Nanobody variants against a bacterial AbiEi family antitoxin domain

The target is a bacterial type IV toxin-antitoxin system AbiEi family antitoxin domain-containing protein.

Target sequence: MHKSSKQQILSKIYGHGMGWAFSATDFLPDFKRYEIDESLSSLAKAGKIRRCMRGIYDYPMFSSILNKIVAPDVDNVAQALARKFRWHILPHGDTALNCLGLSTQVPGTYLYLSSGPNREYDLAGRMLQFQSTKQREAIFKYPESALAIQALRALGEKRITPEILTRLQRCFTSSQWQKIQKDTTAVTGWIYEYIRQLAIPESPHE

Starting nanobody binder, numbered sequentially along the chain: QVQLQESGGGLVQPGGSLRLSCAASGTSISLLILGWYRQAPGKERELVASIFRLGIAMYAESVEGRFTISRDNVKNTLYLQMNSLKPEDTAMYYCRDKLSQSWGQGTQVTVSS

Here is the predicted structure of the unmutated complex.
């Protein structure tokens, strides 16, 4: 049996799994834009996918613990927006800490640095913010460097404890920390001092 | 306490594909910082791919473009999709939770003609 464009699109959505967020752009160039738009509208009306905001959908996740469909995953929506608009995004502030497991609190506002313009979105009562920056991740060779710097900046010089530093060190291998150190020589002095510390090998079998 | 168990390894020809799975128990996989590591005979374990709590993925240069790390929070399972496999990808593959430093038992991948 020959699958329709709608069934092929649904199969791709199922293949990504529950919680995946997307826009029409995630199905180009395999399908014509009008086919995608009609299919996503039809699937949303049928309750197969959920409209999260204008032009953004998800495949809703069911929590067996809560026995209900959960709210859209904020990071998945942020990544879908980034793909749609071709932004490079990086977690910032408390969002960066959450990303690295350095904070257990769910942020009230999810903040990303972005190569795009300043934007704000309301996602089911949670604020998703993109803060434009002229200096993109391209000033660092490694994405690990950018993330490590965002985490240290969010913690601040006076709030770093030995326990937090140990957890941050575990996020990357010793080899990665050495690359980060070489990549970050021009950052603010107190941040670089912590990076130097993190790059000192404690065990060769990490 | 996190427990991890890998599966999906096997024997495959060069250019072939495999998908490895790592089932997590004891906590939600969405709270973990996970990585796939591999160890070839006589070599040290090396990081292949990482996925952070926000879904950001990072890859070793040797596998970038060929391997994809992902997770399914409903099934509480981490995946490694391995395409365009080469003999040098032959190794025991392990998943690891970086924060707890817990390891899985490993699954063997063998790429040979």
């Amino acid at each position: 049996m020959h699958k329709s464009s709608k069934q092929q699109i649904l199969s791709k959505i199922y293949g990504h799994g529950m919680g995946w967020a997307f826009s029409a752009t995630d199905f180009l160039p395999d399908f014509k834009r009008y086919e995608i738009d009609e299919s996503l509208s039809s699937l949303a009306k049928a309750g197969k996918i959920r409209r999260c905001m204008r032009g953004i959908y998800d495949y809703p996740m069911f929590s067996s613990i809560l026995n209900k469909i959960v709210a859209p995953d904020v990071d998945n929506v942020a990544q879908a927006l980034a793909r749609k608009f071709r932004w490079h995004i990086l977690p910032h502030g408390d969002t960066a800490l959450n990303c690295l497991g350095l904070s257990t609190q769910v942020p009230g506002t999810y903040l990303y640095l972005s190569s795009g313009p300043n934007r704000e979105y309301d996602l089911a009562g949670r604020m998703l913010q993109f803060q434009s920056t002229k200096q993109r991740e391209a000033i660092f060779k490694y994405p690990e460097s950018a993330l490590a710097i965002q985490a240290l900046r969010a913690l601040g010089e006076k709030r770093i404890t030995p326990e937090i530093l140990t957890r941050l060190q575990r996020c990357f291998t010793s080899s990665q920390w050495q690359k980060i150190q070489k990549d970050t020589t021009a950052v603010t002095g107190w941040i670089y001092e912590y990076i130097r510390q993190l790059a000192i090998p404690e065990s060769p079998h990490e | 306490q996190v427990q991890l168990q890998e599966s999906g390894g096997g024997l495959v020809q060069p250019g072939g594909s495999l998908r490895l799975s790592c089932a997590a128990s004891g906590t939600s996989i969405s709270l973990l910082i996970l990585g796939w590591y591999r160890q070839a005979p006589g070599k040290e374990r090396e990081l292949v791919a990482s996925i952070f709590r926000l879904g950001i993925a990072m890859y070793a240069e040797s596998v970038e473009g060929r391997f994809t790390i992902s997770r399914d929070n409903v099934k509480n399972t981490l995946y490694l999709q391995m395409n365009s496999l080469k003999p040098e990808d032959t190794a025991m593959y392990y998943c690891r939770d970086k924060l707890s430093q817990s390891w899985g038992q490993g699954t063997q991948v063998t790429v040979s003609s």

All structures and binding outcomes reported here come from computation, not from experiment.

Should isoleucine be put in place of Leu99 in the binder's CDR3, recognition of the target is predicted to deteriorate. The backbone of Leu99 hydrogen-bonds to target Arg170, whereas the variant cannot be placed reliably on the target. Isoleucine branches closer to the backbone and may disturb the local conformation. The starting sequence remains the working design.

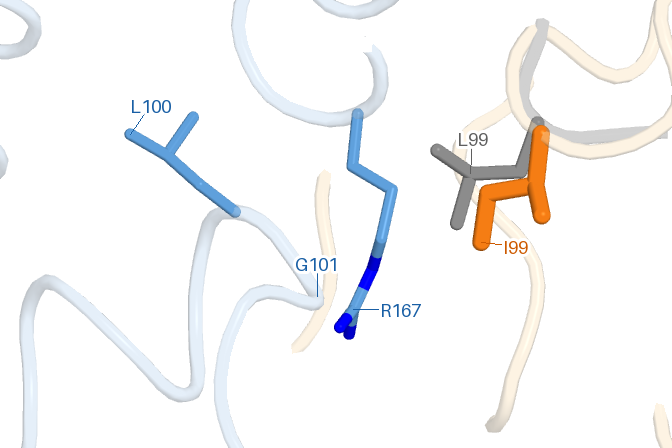
Isoleucine in place of Leu99 near target Leu100, Gly101 and Arg167, with the old side chain gray, the new one orange and target residues blue. Throughout, dashed lines are the polar contacts of just the one model drawn; the text follows the consensus of the predictions, so the two can differ.

In the variant with aspartate in place of Ser30, in CDR1, the binder's predicted hold on the target is much stronger. Neither side chain makes a steady contact with the target, so the contacts do not explain the gain. Asp30 enters the working design.

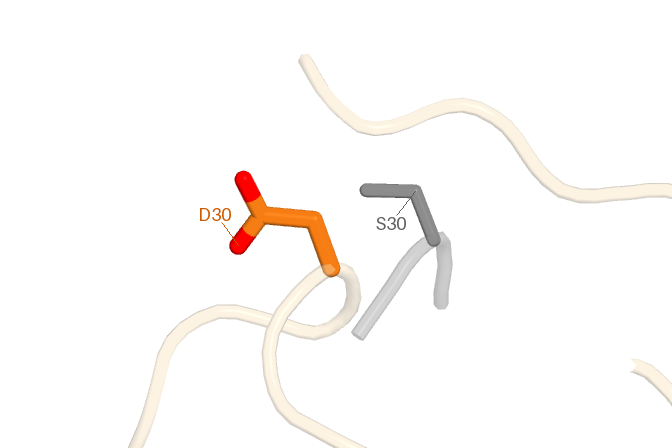
Aspartate in place of Ser30, with no target residue close enough to be drawn.

The CDR3 variant with glutamine in place of Arg96, histidine in place of Lys98 and leucine in place of Gln101 is predicted to engage the target less strongly than the working design. Position 96 loses its salt bridge to target Glu206. His98 only grazes target Cys171, whose backbone Lys98 hydrogen-bonds to, and Leu101 touches target Arg170 without the hydrogen bond of glutamine. Binder Arg53 also loses its bond to the backbone of target Ser103. These polar losses plausibly add up, and the replacements are dropped.

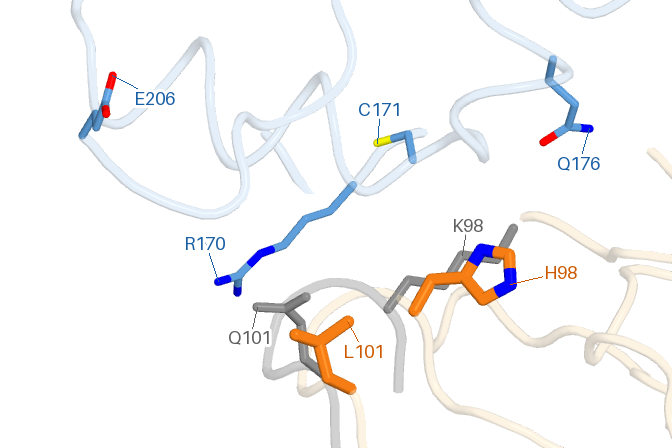
Histidine in place of Lys98 and leucine in place of Gln101, with target Arg170, Cys171, Gln176 and Glu206.

Introduced into CDR2, phenylalanine in place of Ile56 gives a predicted affinity that is improved. The ring keeps the contacts of isoleucine with target Asp75, Pro91 and Cys99 and also reaches Leu147, probably filling this largely hydrophobic patch more completely. Nearby contacts shift, with binder Met58 now meeting target Phe172. Phe56 is carried forward.

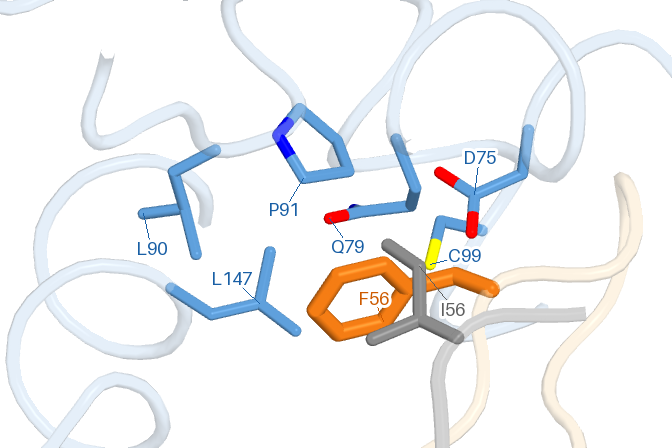
Phenylalanine in place of Ile56, with target Asp75, Pro91, Cys99 and Leu147.

Should the binder take tyrosine in place of Phe52, isoleucine in place of Met58 and arginine in place of Gln101, recognition is predicted to continue essentially unaltered. In CDR2, Tyr52 adds a hydrogen bond to the backbone of target Cys171, while Ile58 keeps target Pro143 and Glu144 but loses Phe172. Arg101 forms a salt bridge with target Glu202 but brings a positive charge close to target Arg170. Gains and losses may cancel, and the working design stands.

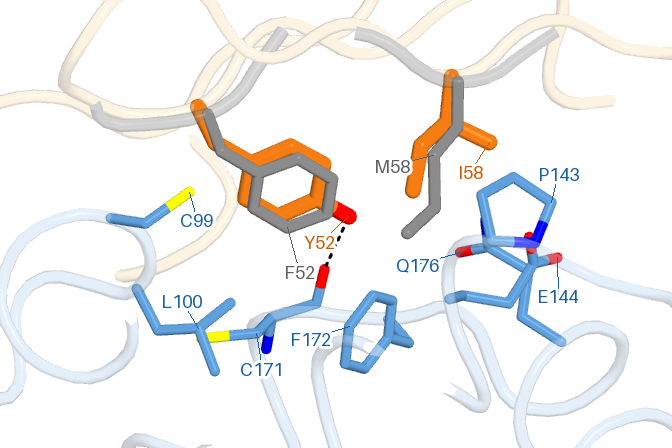
Tyrosine in place of Phe52 and isoleucine in place of Met58, with target Pro143, Glu144, Cys171 and Phe172.

In the variant with tyrosine in place of Phe52, phenylalanine in place of Arg53 and arginine in place of Gln101, the modelled hold is much weaker. Tyr52 again bonds to target Cys171, and Arg101 pairs with target Glu202 and Glu206 while still lying near Arg170. Phe53 keeps the backbone hydrogen bond to target Cys99 and adds Leu100, but loses the bond to Ser103. Binder Leu99 also parts from target Arg167. These changes do not clearly explain so large a drop, and the set is discarded.

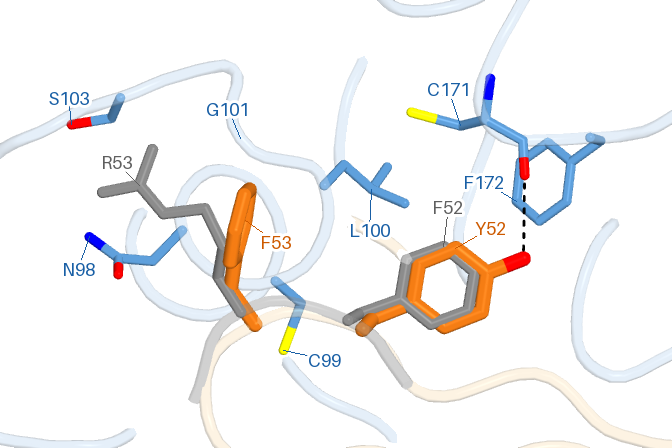
Phenylalanine in place of Arg53 and tyrosine in place of Phe52, with target Cys99, Leu100, Ser103 and Cys171.

The variant with leucine in place of Ile33, serine in place of Leu54 and aspartate in place of Leu99 is predicted to engage the target far less strongly than the working design. No dependable binding geometry emerges. In the working design, Ile33 in CDR1 lies against target Leu100, Leu54 in CDR2 against target Asn98 and Tyr110, and Leu99 against target Arg167. Exchanging both leucines for small polar residues may remove useful packing, although the individual effects are unresolved. None of the replacements is kept.

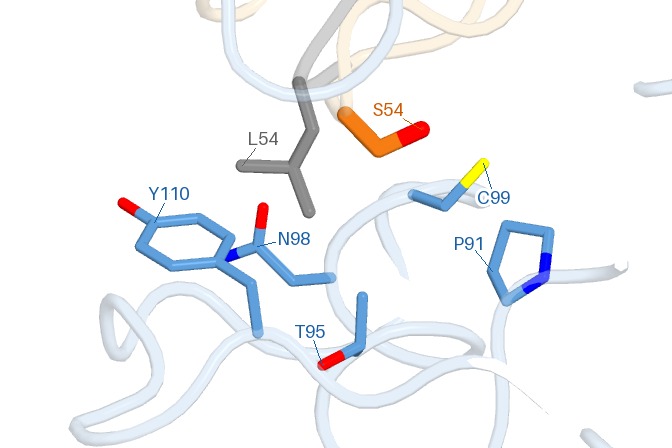
Serine in place of Leu54, laid onto the earlier design's pose, with target Asn98, Cys99 and Tyr110.

Introduced together, isoleucine in place of Met58, glutamine in place of Leu99 and arginine in place of Gln101 give a computed affinity that is improved. Gln99 preserves the contact with target Arg167 and the backbone bond to Arg170, and its amide adds a hydrogen bond to the backbone of Arg167. Ile58 again gives up target Phe172, and Arg101 pairs with target Glu202. Both appeared in an earlier neutral variant, which suggests a role for Gln99 without isolating it. All three join the working design.

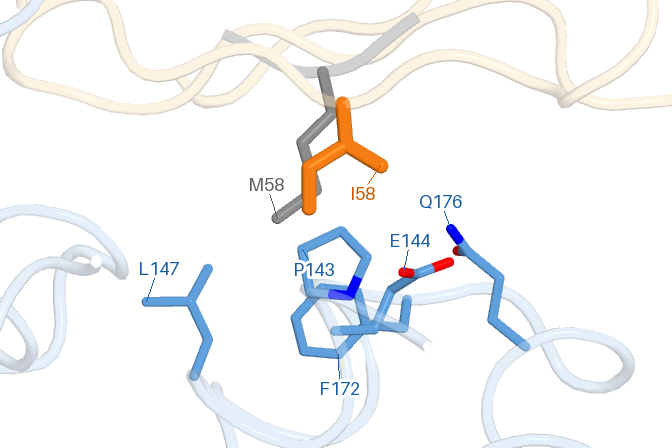
Isoleucine in place of Met58, with target Pro143, Glu144, Leu147 and Phe172.

Should tyrosine in place of Phe52 be the only replacement, recognition is expected to remain about the same. The ring stays against target Cys99, Leu100 and Phe172, and the hydroxyl group allows a bond to the backbone of Cys171. However, binder Lys98 loses its own bond to that backbone, and binder Phe56 loses a backbone bond to target Asp75. The result looks like an even exchange, and Phe52 stays.

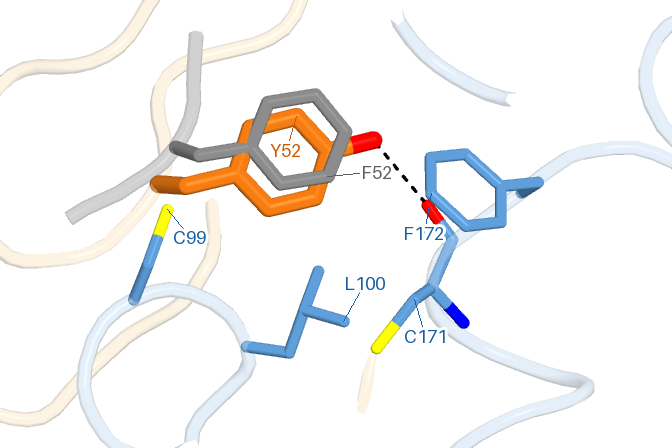
Tyrosine in place of Phe52, with target Cys99, Leu100, Cys171 and Phe172.

In the variant with phenylalanine in place of Arg53 alone, the predicted hold is essentially unchanged. The backbone hydrogen bond to target Cys99 persists and the ring adds target Gly101, while binder Phe56 again loses its bond to target Asp75. A bond made through the main chain may be why this position accepts such different side chains. The working design keeps Arg53.

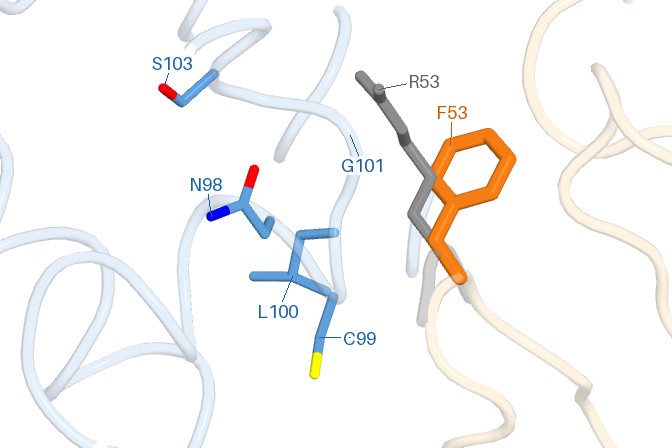
Phenylalanine in place of Arg53, with target Asn98, Cys99, Leu100 and Gly101.

The variant with asparagine in place of Phe56 is predicted to engage the target far less strongly than the working design. Its position on the target is uncertain. A short polar amide is probably a poor substitute for a ring lying against target Pro91, Cys99 and Leu147. Because this replacement is made alone, it directly shows the sensitivity of position 56, and it is not adopted.

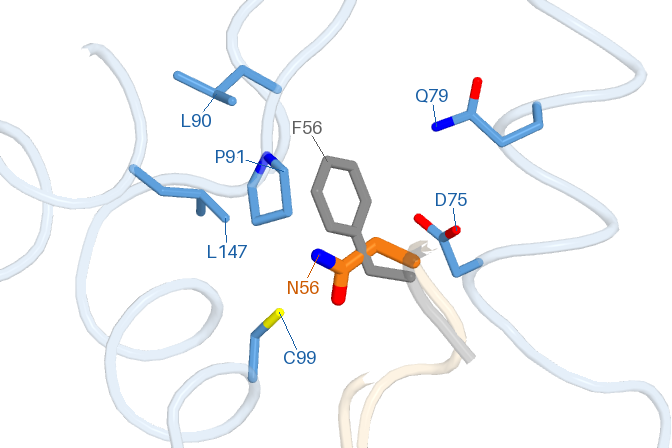
Asparagine in place of Phe56, laid onto the earlier design's pose, with target Asp75, Pro91, Cys99 and Leu147.

Introduced into CDR2, isoleucine in place of Phe52, leucine in place of Arg53 and methionine in place of Phe56 give a predicted affinity that is severely compromised. The model finds no convincing complex. All the new side chains are hydrophobic, but the rings that met target Leu100, Phe172 and Leu147 are gone, so shape may matter as well as hydrophobicity. The working design is retained.

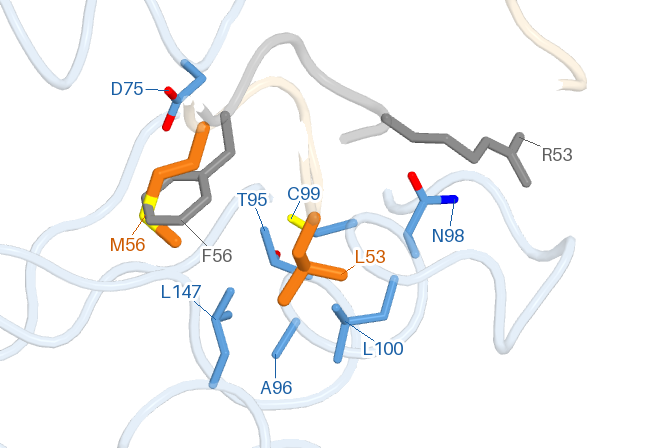
Methionine in place of Phe56 and leucine in place of Arg53, laid onto the earlier design's pose, with target Asp75, Cys99, Leu100 and Leu147.

Should the binder carry serine in place of Ile33, lysine in place of Phe56 and tyrosine in place of Gln99, recognition is predicted to deteriorate sharply. The variant has no well-defined placement. Serine removes the hydrophobic partner of target Leu100, lysine brings charge to the patch around target Leu147, and tyrosine removes the amide that bonds to target Arg167. Any of these could contribute, and none is carried forward.

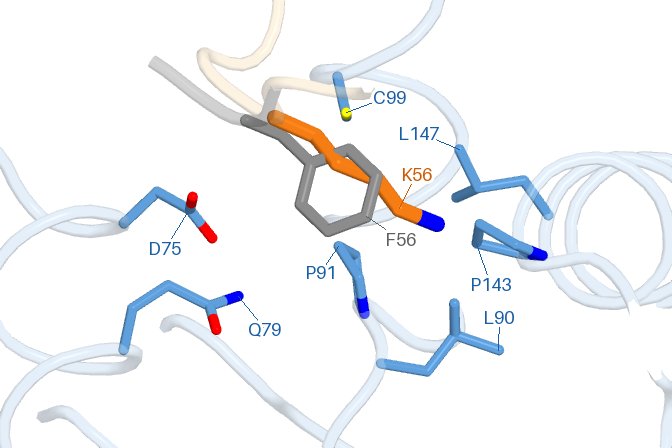
Lysine in place of Phe56, laid onto the earlier design's pose, with target Asp75, Pro91, Cys99 and Leu147.

In the variant with tyrosine in place of Phe52, leucine in place of Ile58 and glutamine in place of Arg101, the computed hold is about the same. Tyr52 bonds to target Cys171, and Leu58 matches the contacts of isoleucine with target Pro143 and Glu144. Gln101 gives up the salt bridge to target Glu202 but turns a like-charge approach to Arg170 into a hydrogen bond, apparently a fair trade. The working design is unchanged.

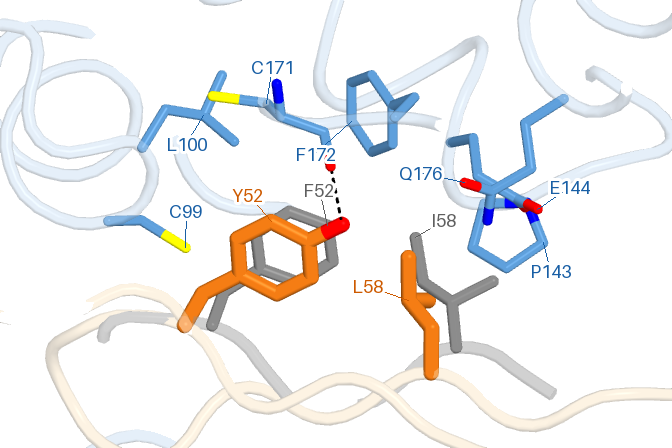
Tyrosine in place of Phe52 and leucine in place of Ile58, with target Pro143, Glu144, Cys171 and Phe172.

The variant with aspartate in place of Gly55, leucine in place of Phe56 and tyrosine in place of Arg101 is predicted to engage the target far less strongly than the working design. Its new contacts cannot be established. Gly55 in CDR2 skims target Asp73, Asp75 and Asn76, so aspartate there may be both crowded and repelled. The ring at position 56 and the salt bridge to target Glu202 are removed at the same time, leaving the cause open. The variant is set aside.

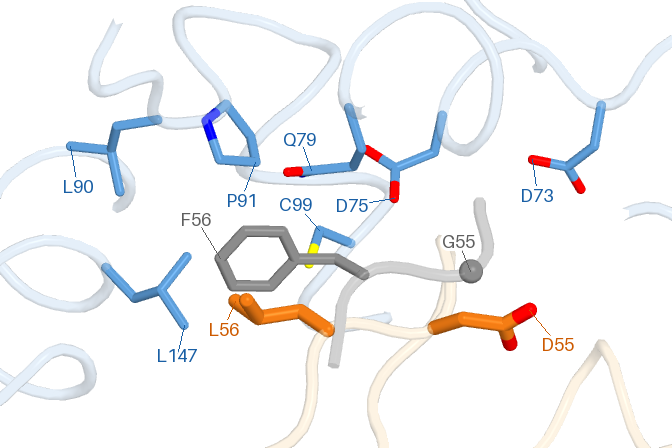
Leucine in place of Phe56 and aspartate in place of Gly55, with target Asp73, Asp75, Pro91 and Leu147.

Introduced together, tryptophan in place of Phe52, histidine in place of Phe56 and phenylalanine in place of Ile58 give a modelled affinity that is greatly reduced. No trustworthy arrangement of the complex results. Larger rings may crowd the surfaces at target Phe172 and Glu144, while histidine is more polar than the ring it replaces beside target Leu147. The working design stands.

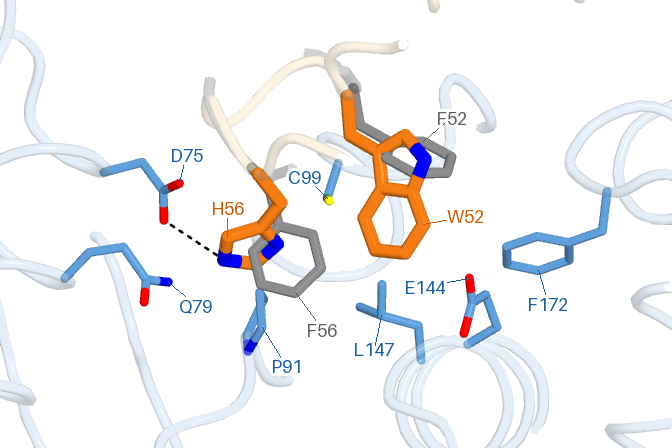
Histidine in place of Phe56 and tryptophan in place of Phe52, with target Cys99, Glu144, Leu147 and Phe172.

Should the binder receive serine in place of Asp30, isoleucine in place of Ala57 and glycine in place of Arg101, recognition is expected to deteriorate greatly. The docking is again uncertain. Serine reverses an earlier large predicted gain, isoleucine adds bulk where Ala57 in CDR2 only brushes target Asp75, and glycine cannot pair with target Glu202. Their shares cannot be separated, and all are dropped.

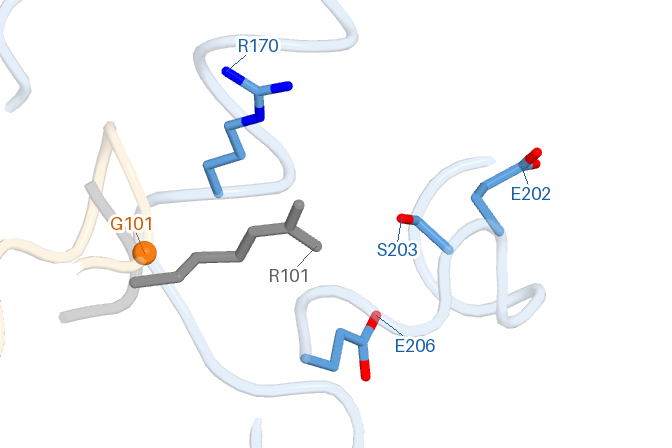
Glycine in place of Arg101, with target Arg170, Glu202, Ser203 and Glu206.

In the variant with tyrosine in place of Phe52, phenylalanine in place of Arg53 and leucine in place of Phe56, the predicted hold is stronger. Tyr52 loses target Cys99 but bonds to the backbone of Cys171, as binder Lys98 ceases to do so. Phe53 extends over target Leu100 and Gly101. Leu56 gives up target Pro91 and the backbone bond to Asp75, yet still touches Asp75, Cys99 and Leu147. Binder Leu54 gains target Cys99, and framework Tyr37 gains target Thr173. Tyr52 and Phe53 are each neutral alone and Leu56 is never tested alone, so the gain may reflect a joint repacking of CDR2. All three are adopted.

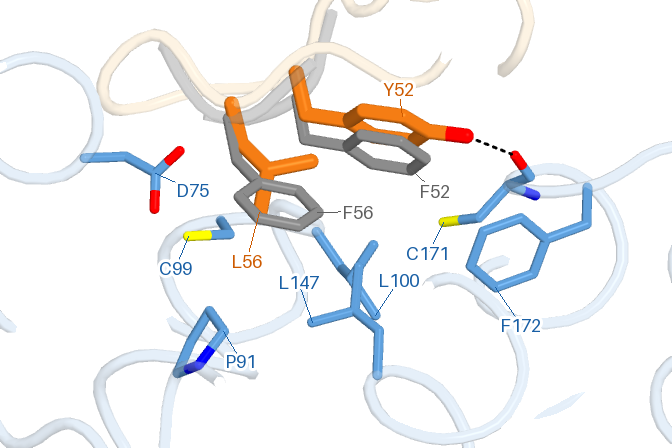
Leucine in place of Phe56 and tyrosine in place of Phe52, with target Asp75, Cys99, Leu147 and Cys171.

This last variant is the best overall, with a confidently modelled interface and predicted binding far stronger than at the start. It differs from the starting binder by Asp30, Tyr52, Phe53, Leu56, Ile58, Gln99 and Arg101.

Final sequence: QVQLQESGGGLVQPGGSLRLSCAASGTSIDLLILGWYRQAPGKERELVASIYFLGLAIYAESVEGRFTISRDNVKNTLYLQMNSLKPEDTAMYYCRDKQSRSWGQGTQVTVSS

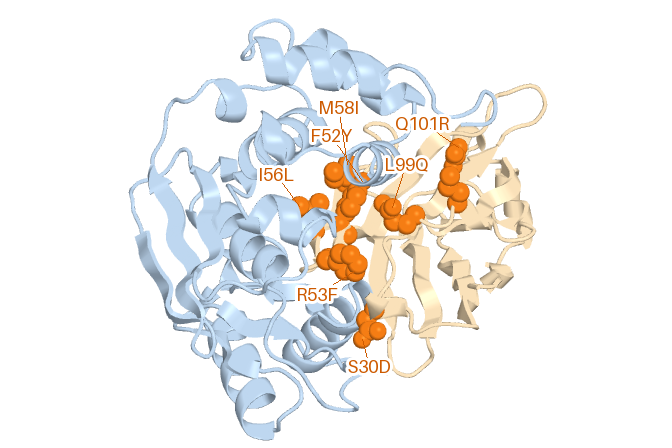
The whole final complex, with the target pale blue, the binder pale orange and the side chains that differ from the start as orange spheres.

For this target, the predictions favor a largely hydrophobic CDR2 over target Cys99, Leu100, Leu147 and Phe172. Binder position 56 suits a nonpolar side chain that reaches Leu147, either phenylalanine or, alongside Tyr52 and Phe53, leucine. Position 52 accepts phenylalanine or tyrosine. Position 53 bonds to target Cys99 through its backbone and can carry arginine or phenylalanine, depending on the rest of the design, while position 58 tolerates medium-sized nonpolar residues. Binder Ile33 and Leu54 supply further packing.

In CDR3, the predictions favor polar partners for the target: Arg96 for Glu206, Lys98 beside Cys171, Gln99 for Arg167 and Arg170, and either arginine at 101 for Glu202 or glutamine there for Arg170. They also strongly favor aspartate over serine at binder position 30, for reasons the contacts do not reveal. The clearest replacements to avoid are asparagine at binder position 56 and isoleucine at 99. On the weaker evidence of combined replacements, the predictions also disfavor other polar residues at 56, small polar residues at 33 and 54, an acid at 55, added bulk at 52, 57 and 58, and the removal of CDR3's salt bridges and hydrogen bonds together.